User: How does a minibinder hold on to a helical surface where small nonpolar patches lie among acidic and basic side chains? My target is a bacterial four helix bundle protein.

Target: MKEDMKERTFQFATRIVKLCRVLDDTPGAARTLAKQLLRSGTSIGANVEEGQGSQSKADFVSKYSIACKEARETHYWLRLLVASELMTESRLSELIDESNQLIAILTTIIKKTKEGMK

Starting binder: NGDSILGKTNVEGYTAEDIIAKFPYFMRYAKRKARRLKRDGYSEEDIRDILREFLENRFKNIKPEVIEKLVDYITQ

Co-folded model of the target and the binder:
């Protein structure tokens, strides 16, 4: 179990909150997508926190699987914002790359935890 | 650069050398992320597994042999 995931996902969530504050200044699609992005982007760390406090490997896998699902949804919203020209690629490239890295890390942790349950 | 915000970049038929040459900013980024994982206490085996997932999430139709060469390059 990797000790840094709480901090890394918390820092990611703070960057998502900052982005969503900027998007909320624009009525319509930008503000609406910001609400979806805020929920999914902050839920990653919330589920990591719950998983690290879990009492069983099965509960840990369940919580981390939810975190991974939220990271994939966040990755989608970030790409949609760029593709729809509501944000520039240069402004979001680091968040997009970080969300993709979080997916890779969570996927690997889940796989290795499941292998240890056999 | 070959980064696609619409999905994975198709690299069917590419060698590891082709990918390194064509996506130098991505490779530099991947190396930086690998160093962060090492600093954060991940084992070499875990780092390689994470990079395999990272590459598969980024590139479509990438062969396992190419993935291993890229992971070797990134972790040098």
């Amino acid at each position: 179990m990797k000790e840094d995931m709480k901090e890394r996902t918390f820092q990611f969530a703070t960057r998502i909150v900052k982005l969503c504050r900027v998007l909320d200044d624009t009525p319509g699609a930008a503000r609406t997508l910001a609400k979806q992005l805020l929920r999914s982007g902050t839920s990653i760390g919330a589920n990591v926190e719950e998983g690290q406090g879990s009492q069983s490997k099965a509960d840990f896998v369940s919580k981390y699987s939810i975190a991974c699902k939220e990271a994939r949804e966040t990755h989608y919203w970030l790409r949609l914002l760029v593709a729809s020209e509501l944000m520039t690629e240069s402004r979001l490239s680091e968040l997009i790359d970080e969300s993709n890295q979080l997916i890779a890390i969570l996927t690997t942790i889940i796989k290795k935890t499941k292998e240890g349950m056999k | 650069n070959g980064d696609s915000i619409l999905g994975k970049t198709n690299v069917e038929g590419y060698t590891a050398e082709d990918i390194i040459a064509k996506f130098p900013y991505f490779m530099r980024y991947a190396k930086r992320k690998a160093r962060r994982l090492k600093r954060d206490g991940y084992s070499e085996e875990d780092i390689r597994d994470i990079l395999r997932e990272f590459l598969e999430n980024r590139f479509k139709n990438i062969k396992p042999e190419v993935i291993e060469k890229l992971v070797d390059y990134i972790t040098q």

Advisor: It has to cover those patches while accommodating the surrounding charges. Here the binder's second and third helices lie across target Ala104, Ile105 and Thr108, with target Asp97 and Glu98 on one side and Lys111 and Lys112 on the other. Every structure and binding effect here is computed, not measured.

User: What's the likely effect of the binder mutation E53N?

Advisor: Likely a large loss in binding. Binder Glu53, on helix 3, rests against target Ala104 and Thr107 and pairs with Lys111. With the shorter, neutral asparagine, no reliable complex emerges, so the starting design may depend on that salt bridge.

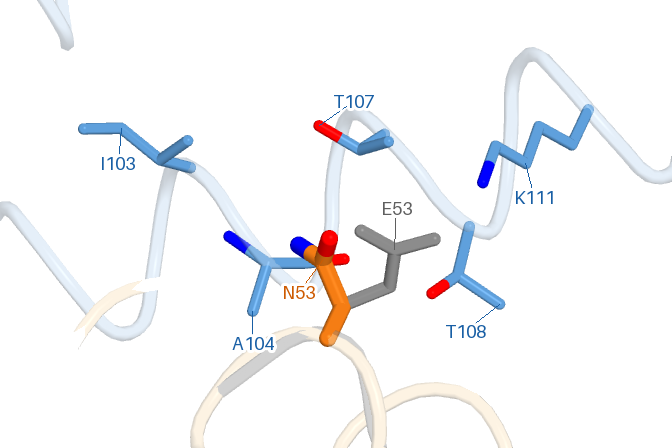
E53N overlaid on the earlier pose near target Lys111, with the old side chain gray, the new orange and target residues blue. Here and below, any dashes link polar atoms that lie close in one sampled model; the text follows the consensus of the predictions, so the two can differ.

User: Any binding benefit from F54Y?

Advisor: Yes, a large predicted benefit. Binder Tyr54 keeps phenylalanine's packing against target Asn100 and Gln101 and adds a hydrogen bond to Asp97. Its hydroxyl plausibly suits this polar stretch. F54Y is carried forward.

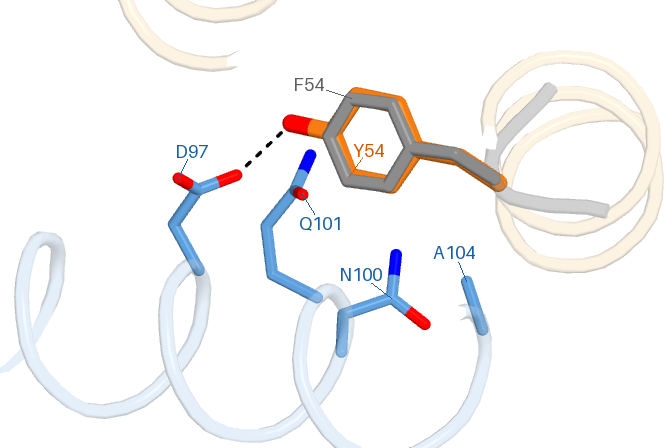
F54Y beside target Asp97, Asn100 and Gln101.

User: Would E53R help or hurt the interaction?

Advisor: Hurt, badly, by prediction. The binder has no dependable placement, perhaps because arginine puts a bulky positive group where glutamate pairs with target Lys111.

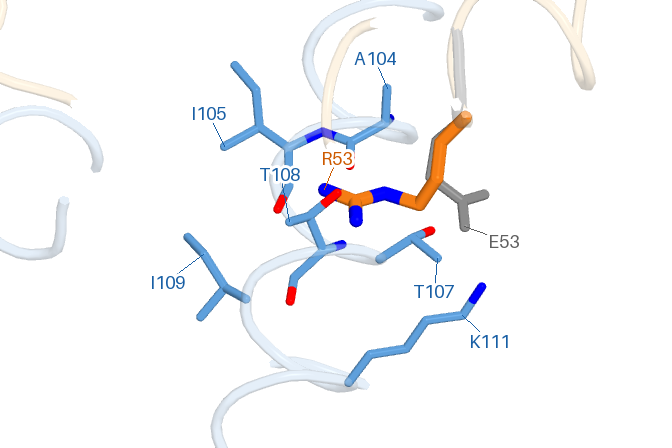
E53R overlaid on the earlier pose near target Thr107 and Lys111.

User: Categorise D49P: affinity-enhancing, affinity-reducing or affinity-neutral.

Advisor: Predicted to be strongly affinity-reducing. Binder Asp49 forms a salt bridge with target Lys112, and the proline variant finds no convincing fit. Besides removing the charge, proline probably distorts helix 3.

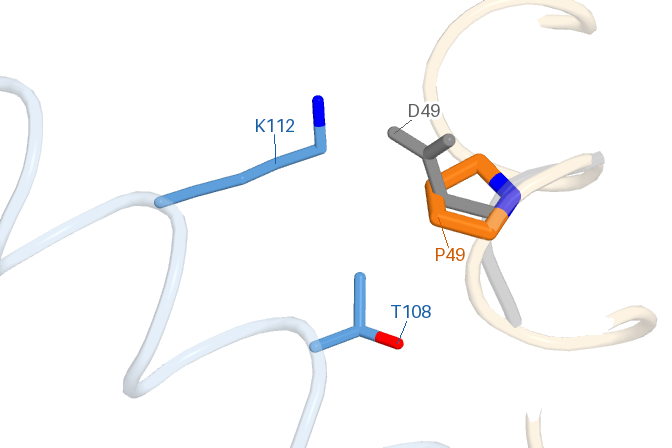
D49P overlaid on the earlier pose near target Thr108 and Lys112.

User: What's the likely effect of L37W?

Advisor: Likely a large loss. Binder Leu37, on helix 2, touches target Ile105, whereas tryptophan meets Gln101 instead. Binder Lys33 also loses its salt bridge to target Glu98, suggesting that the large ring displaces its neighbours.

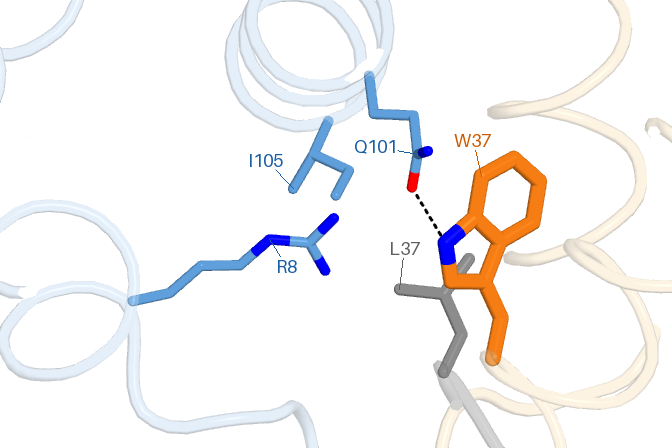
L37W among target Arg8, Gln101 and Ile105.

User: Any benefit from D46E?

Advisor: None. It's a serious predicted liability. Binder Asp46, on helix 3, contacts target Met1 and pairs with Lys112. Glutamate keeps the charge, yet the binding mode becomes uncertain. The contacts don't explain why one extra carbon costs so much.

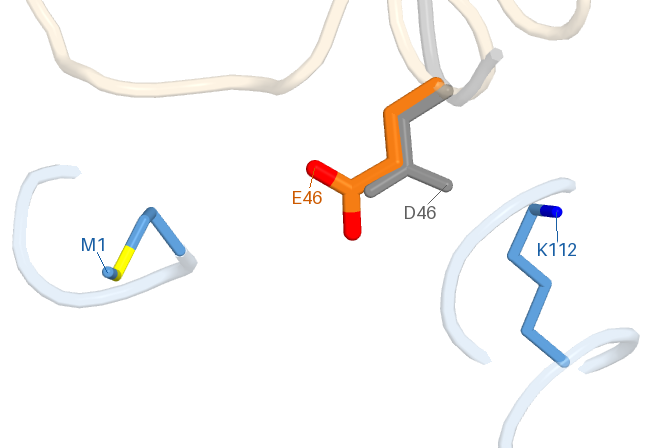
D46E beside target Met1 and Lys112.

User: Would Y29R help or hurt?

Advisor: Help, according to the prediction. Binder Tyr29, on helix 2, only grazes target Ser93 and Asp97, while arginine lies against Asp97 and pairs with Glu94. Binder Arg32 and Arg36 also gain salt bridges, to target Glu94 and Glu98 respectively. Closer packing may matter as much as charge. Y29R joins F54Y in the best design so far.

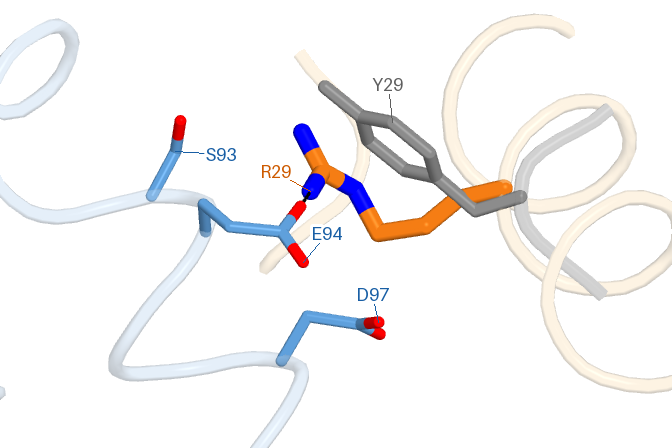
Y29R beside target Ser93, Glu94 and Asp97.

User: How would you categorise Y54K?

Advisor: Strongly affinity-reducing, as modelled. Binder Tyr54 bonds to target Asp97 and covers Asn100 and Gln101. Lysine could in principle pair with that aspartate, but yields no credible complex, suggesting that charge cannot replace the ring.

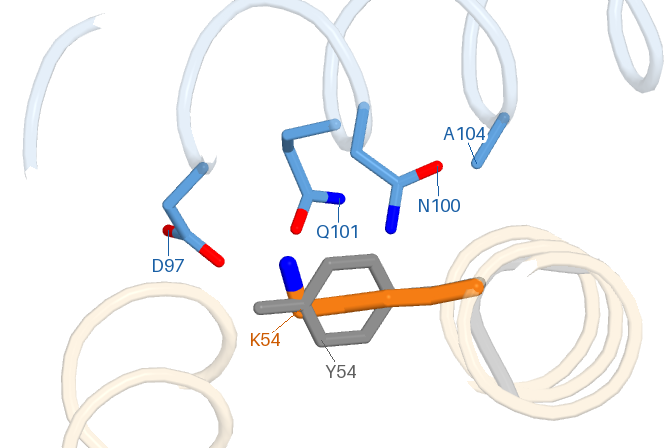
Y54K overlaid on the earlier pose near target Asp97 and Gln101.

User: What's the likely effect of L37K?

Advisor: Likely a steep loss. Lysine replaces leucine's nonpolar contact with target Ile105, and no trustworthy arrangement remains. Burying a charge there is probably costly.

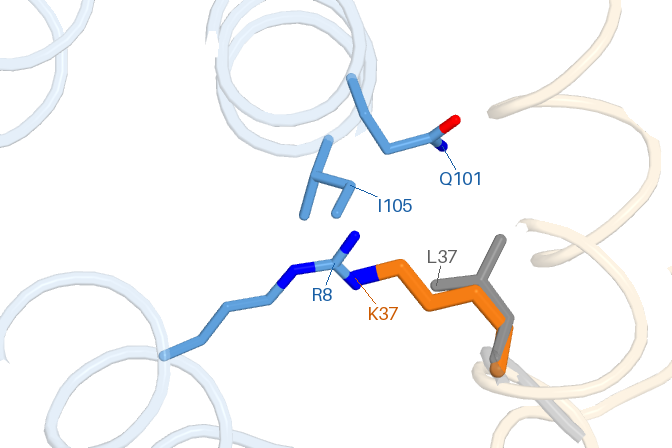
L37K overlaid on the earlier pose near target Arg8 and Ile105.

User: Any benefit from D3M?

Advisor: No predicted benefit, no harm. Binder Asp3, in a loop, sits near the like-charged target Asp97, whereas methionine touches target Ile96. That apparently favorable exchange makes little difference, so Asp3 stays.

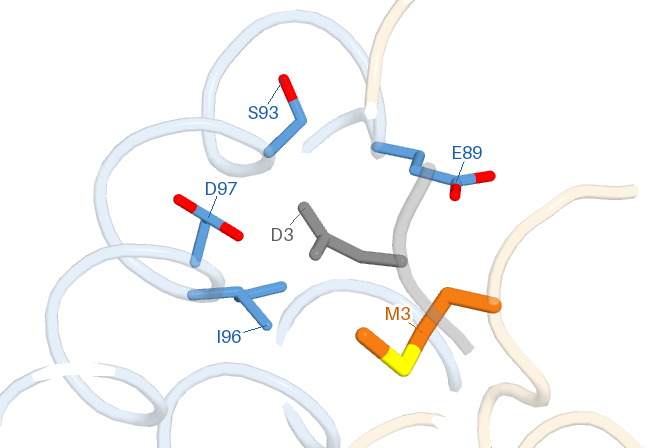
D3M near target Ile96 and Asp97.

User: Would Y42E help or hurt?

Advisor: It's expected to hurt greatly. Binder Tyr42, in the loop between helices 2 and 3, leans on target Met1. Glutamate leaves the placement unresolved, possibly because it removes the ring and adds negative charge near target Glu3 and Asp4.

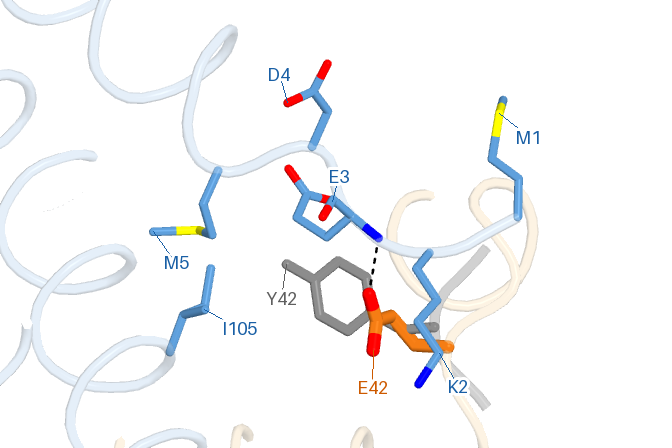
Y42E near target Met1, Glu3 and Asp4.

User: Categorise R29L for me.

Advisor: Affinity-neutral, by prediction. Leucine keeps the contact with target Asp97 but lacks the Glu94 salt bridge, while binder Ser4 and Ile5 gain hydrogen bonds to target Glu89. Either the bridge is dispensable or those bonds compensate. Arg29 stays.

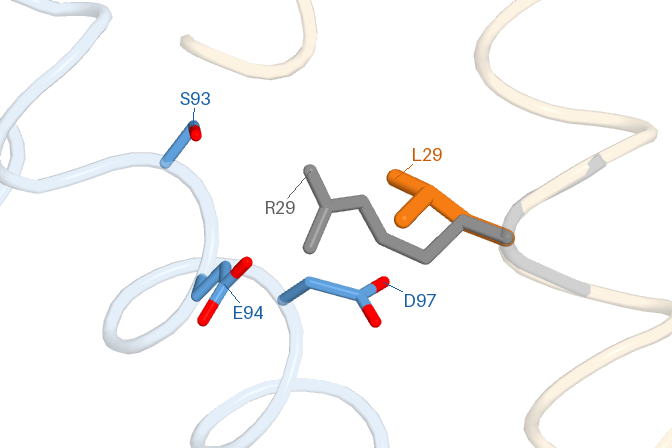
R29L beside target Glu94 and Asp97.

User: What's the likely effect of Y54A?

Advisor: Likely a large loss. Alanine gives up tyrosine's contacts with target Asp97, Asn100 and Gln101 and scarcely reaches Ala104. As in the Y54K round, the ring appears important.

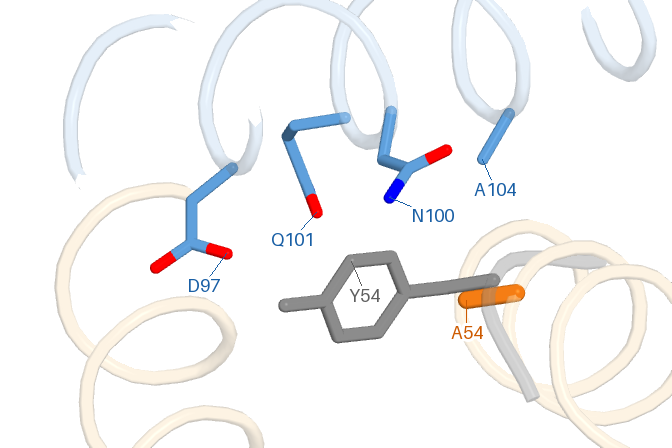
Y54A near target Asp97, Gln101 and Ala104.

User: Any benefit from L6I?

Advisor: No benefit or harm is predicted. Binder Leu6, in a loop, just brushes target Arg79. Isoleucine makes a backbone hydrogen bond to it and touches target Val82 and Ala83, but binder Ile5 loses Val82. The loop may simply redistribute its contacts, and Leu6 stays.

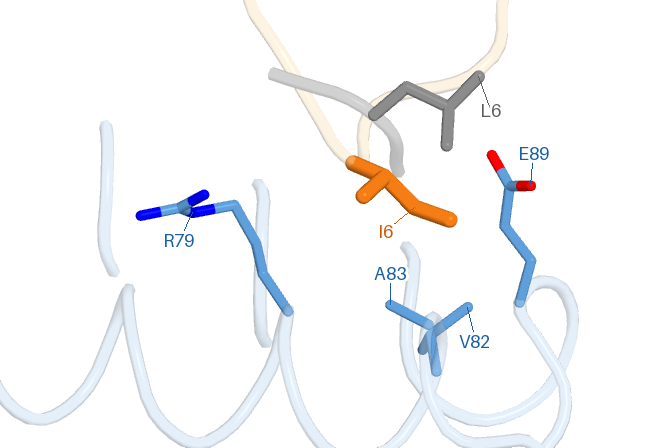
L6I near target Arg79, Val82 and Ala83, with the old binder overlaid on the new pose.

User: Would R36Y help or hurt?

Advisor: Hurt substantially, as computed. Binder Arg36, on helix 2, lies against target Arg8 despite their like charges and pairs with Glu98. Tyrosine holds no consistent contact, and binder Leu37 loses target Ile105. Both changes may contribute.

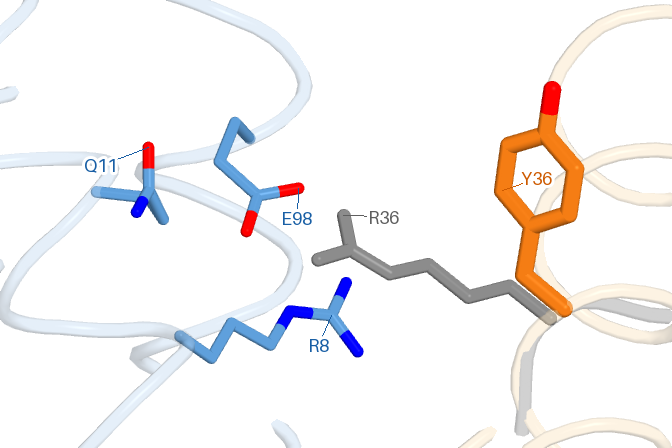
R36Y near target Arg8 and Glu98.

User: Which category does K33F fall into?

Advisor: Strongly affinity-enhancing, by prediction. Binder Lys33, on helix 2, pairs with target Asp97 and Glu98 and touches Gln101, but sits near the positive Arg8. Phenylalanine keeps the Gln101 contact and reaches target Ile105. Nonpolar packing and reduced repulsion plausibly outweigh the lost salt bridges. K33F joins the best design so far.

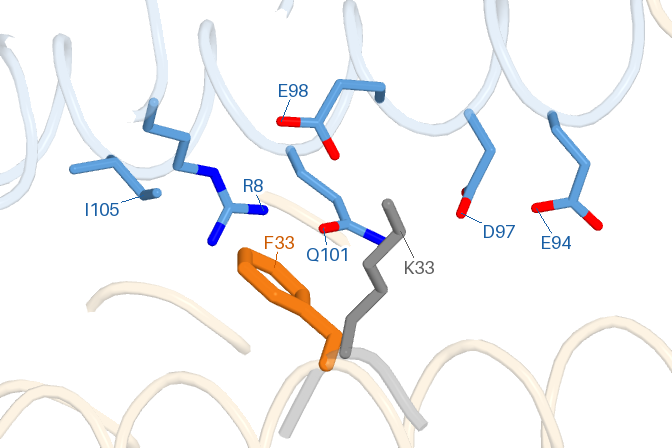
K33F among target Arg8, Glu98, Gln101 and Ile105.

User: What's the likely effect of E53N on this background?

Advisor: Likely no real change. Asparagine loses the salt bridge to target Lys111 but keeps Ala104 and Thr107 and hydrogen-bonds to Thr108. The same mutation is very damaging in the first round, so the intervening changes may make the interface more tolerant. Glu53 stays.

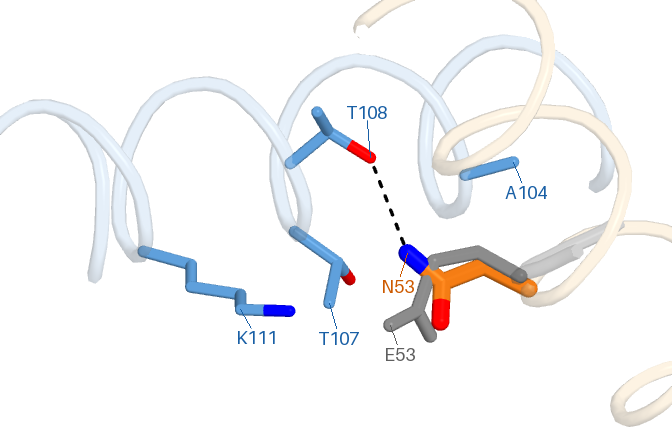
E53N beside target Ala104, Thr107, Thr108 and Lys111.

User: Which design comes out best overall?

Advisor: The one carrying Y29R, K33F and F54Y, which has a confidently modelled interface and is predicted to bind far better than the start.

Final binder: NGDSILGKTNVEGYTAEDIIAKFPYFMRRAKRFARRLKRDGYSEEDIRDILREYLENRFKNIKPEVIEKLVDYITQ

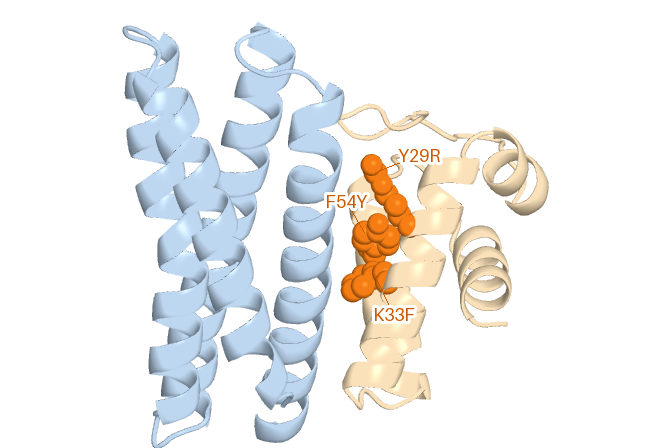
The final complex, with the target pale blue, the binder pale orange and the Y29R, K33F and F54Y side chains as orange spheres.

User: So what does this target want from a binder?

Advisor: The predictions favor a nonpolar centre, with binder Phe33, Leu37 and Ile50 around target Ile105, and a tyrosine at binder position 54 that both packs and hydrogen-bonds to target Asp97. Around these they favor binder Asp46 and Asp49 facing target Lys112, binder Arg36 on helix 2, and binder Tyr42 against the target's N-terminus.

Binder position 53 suits glutamate, with asparagine tolerated in the improved design. Arginine and leucine do about equally well at 29, and the mutations tried at 3 and 6 change little.

The predictions argue against tryptophan or lysine at binder position 37, lysine or alanine at 54, tyrosine at 36, glutamate at 42 or 46, proline at 49 and arginine at 53.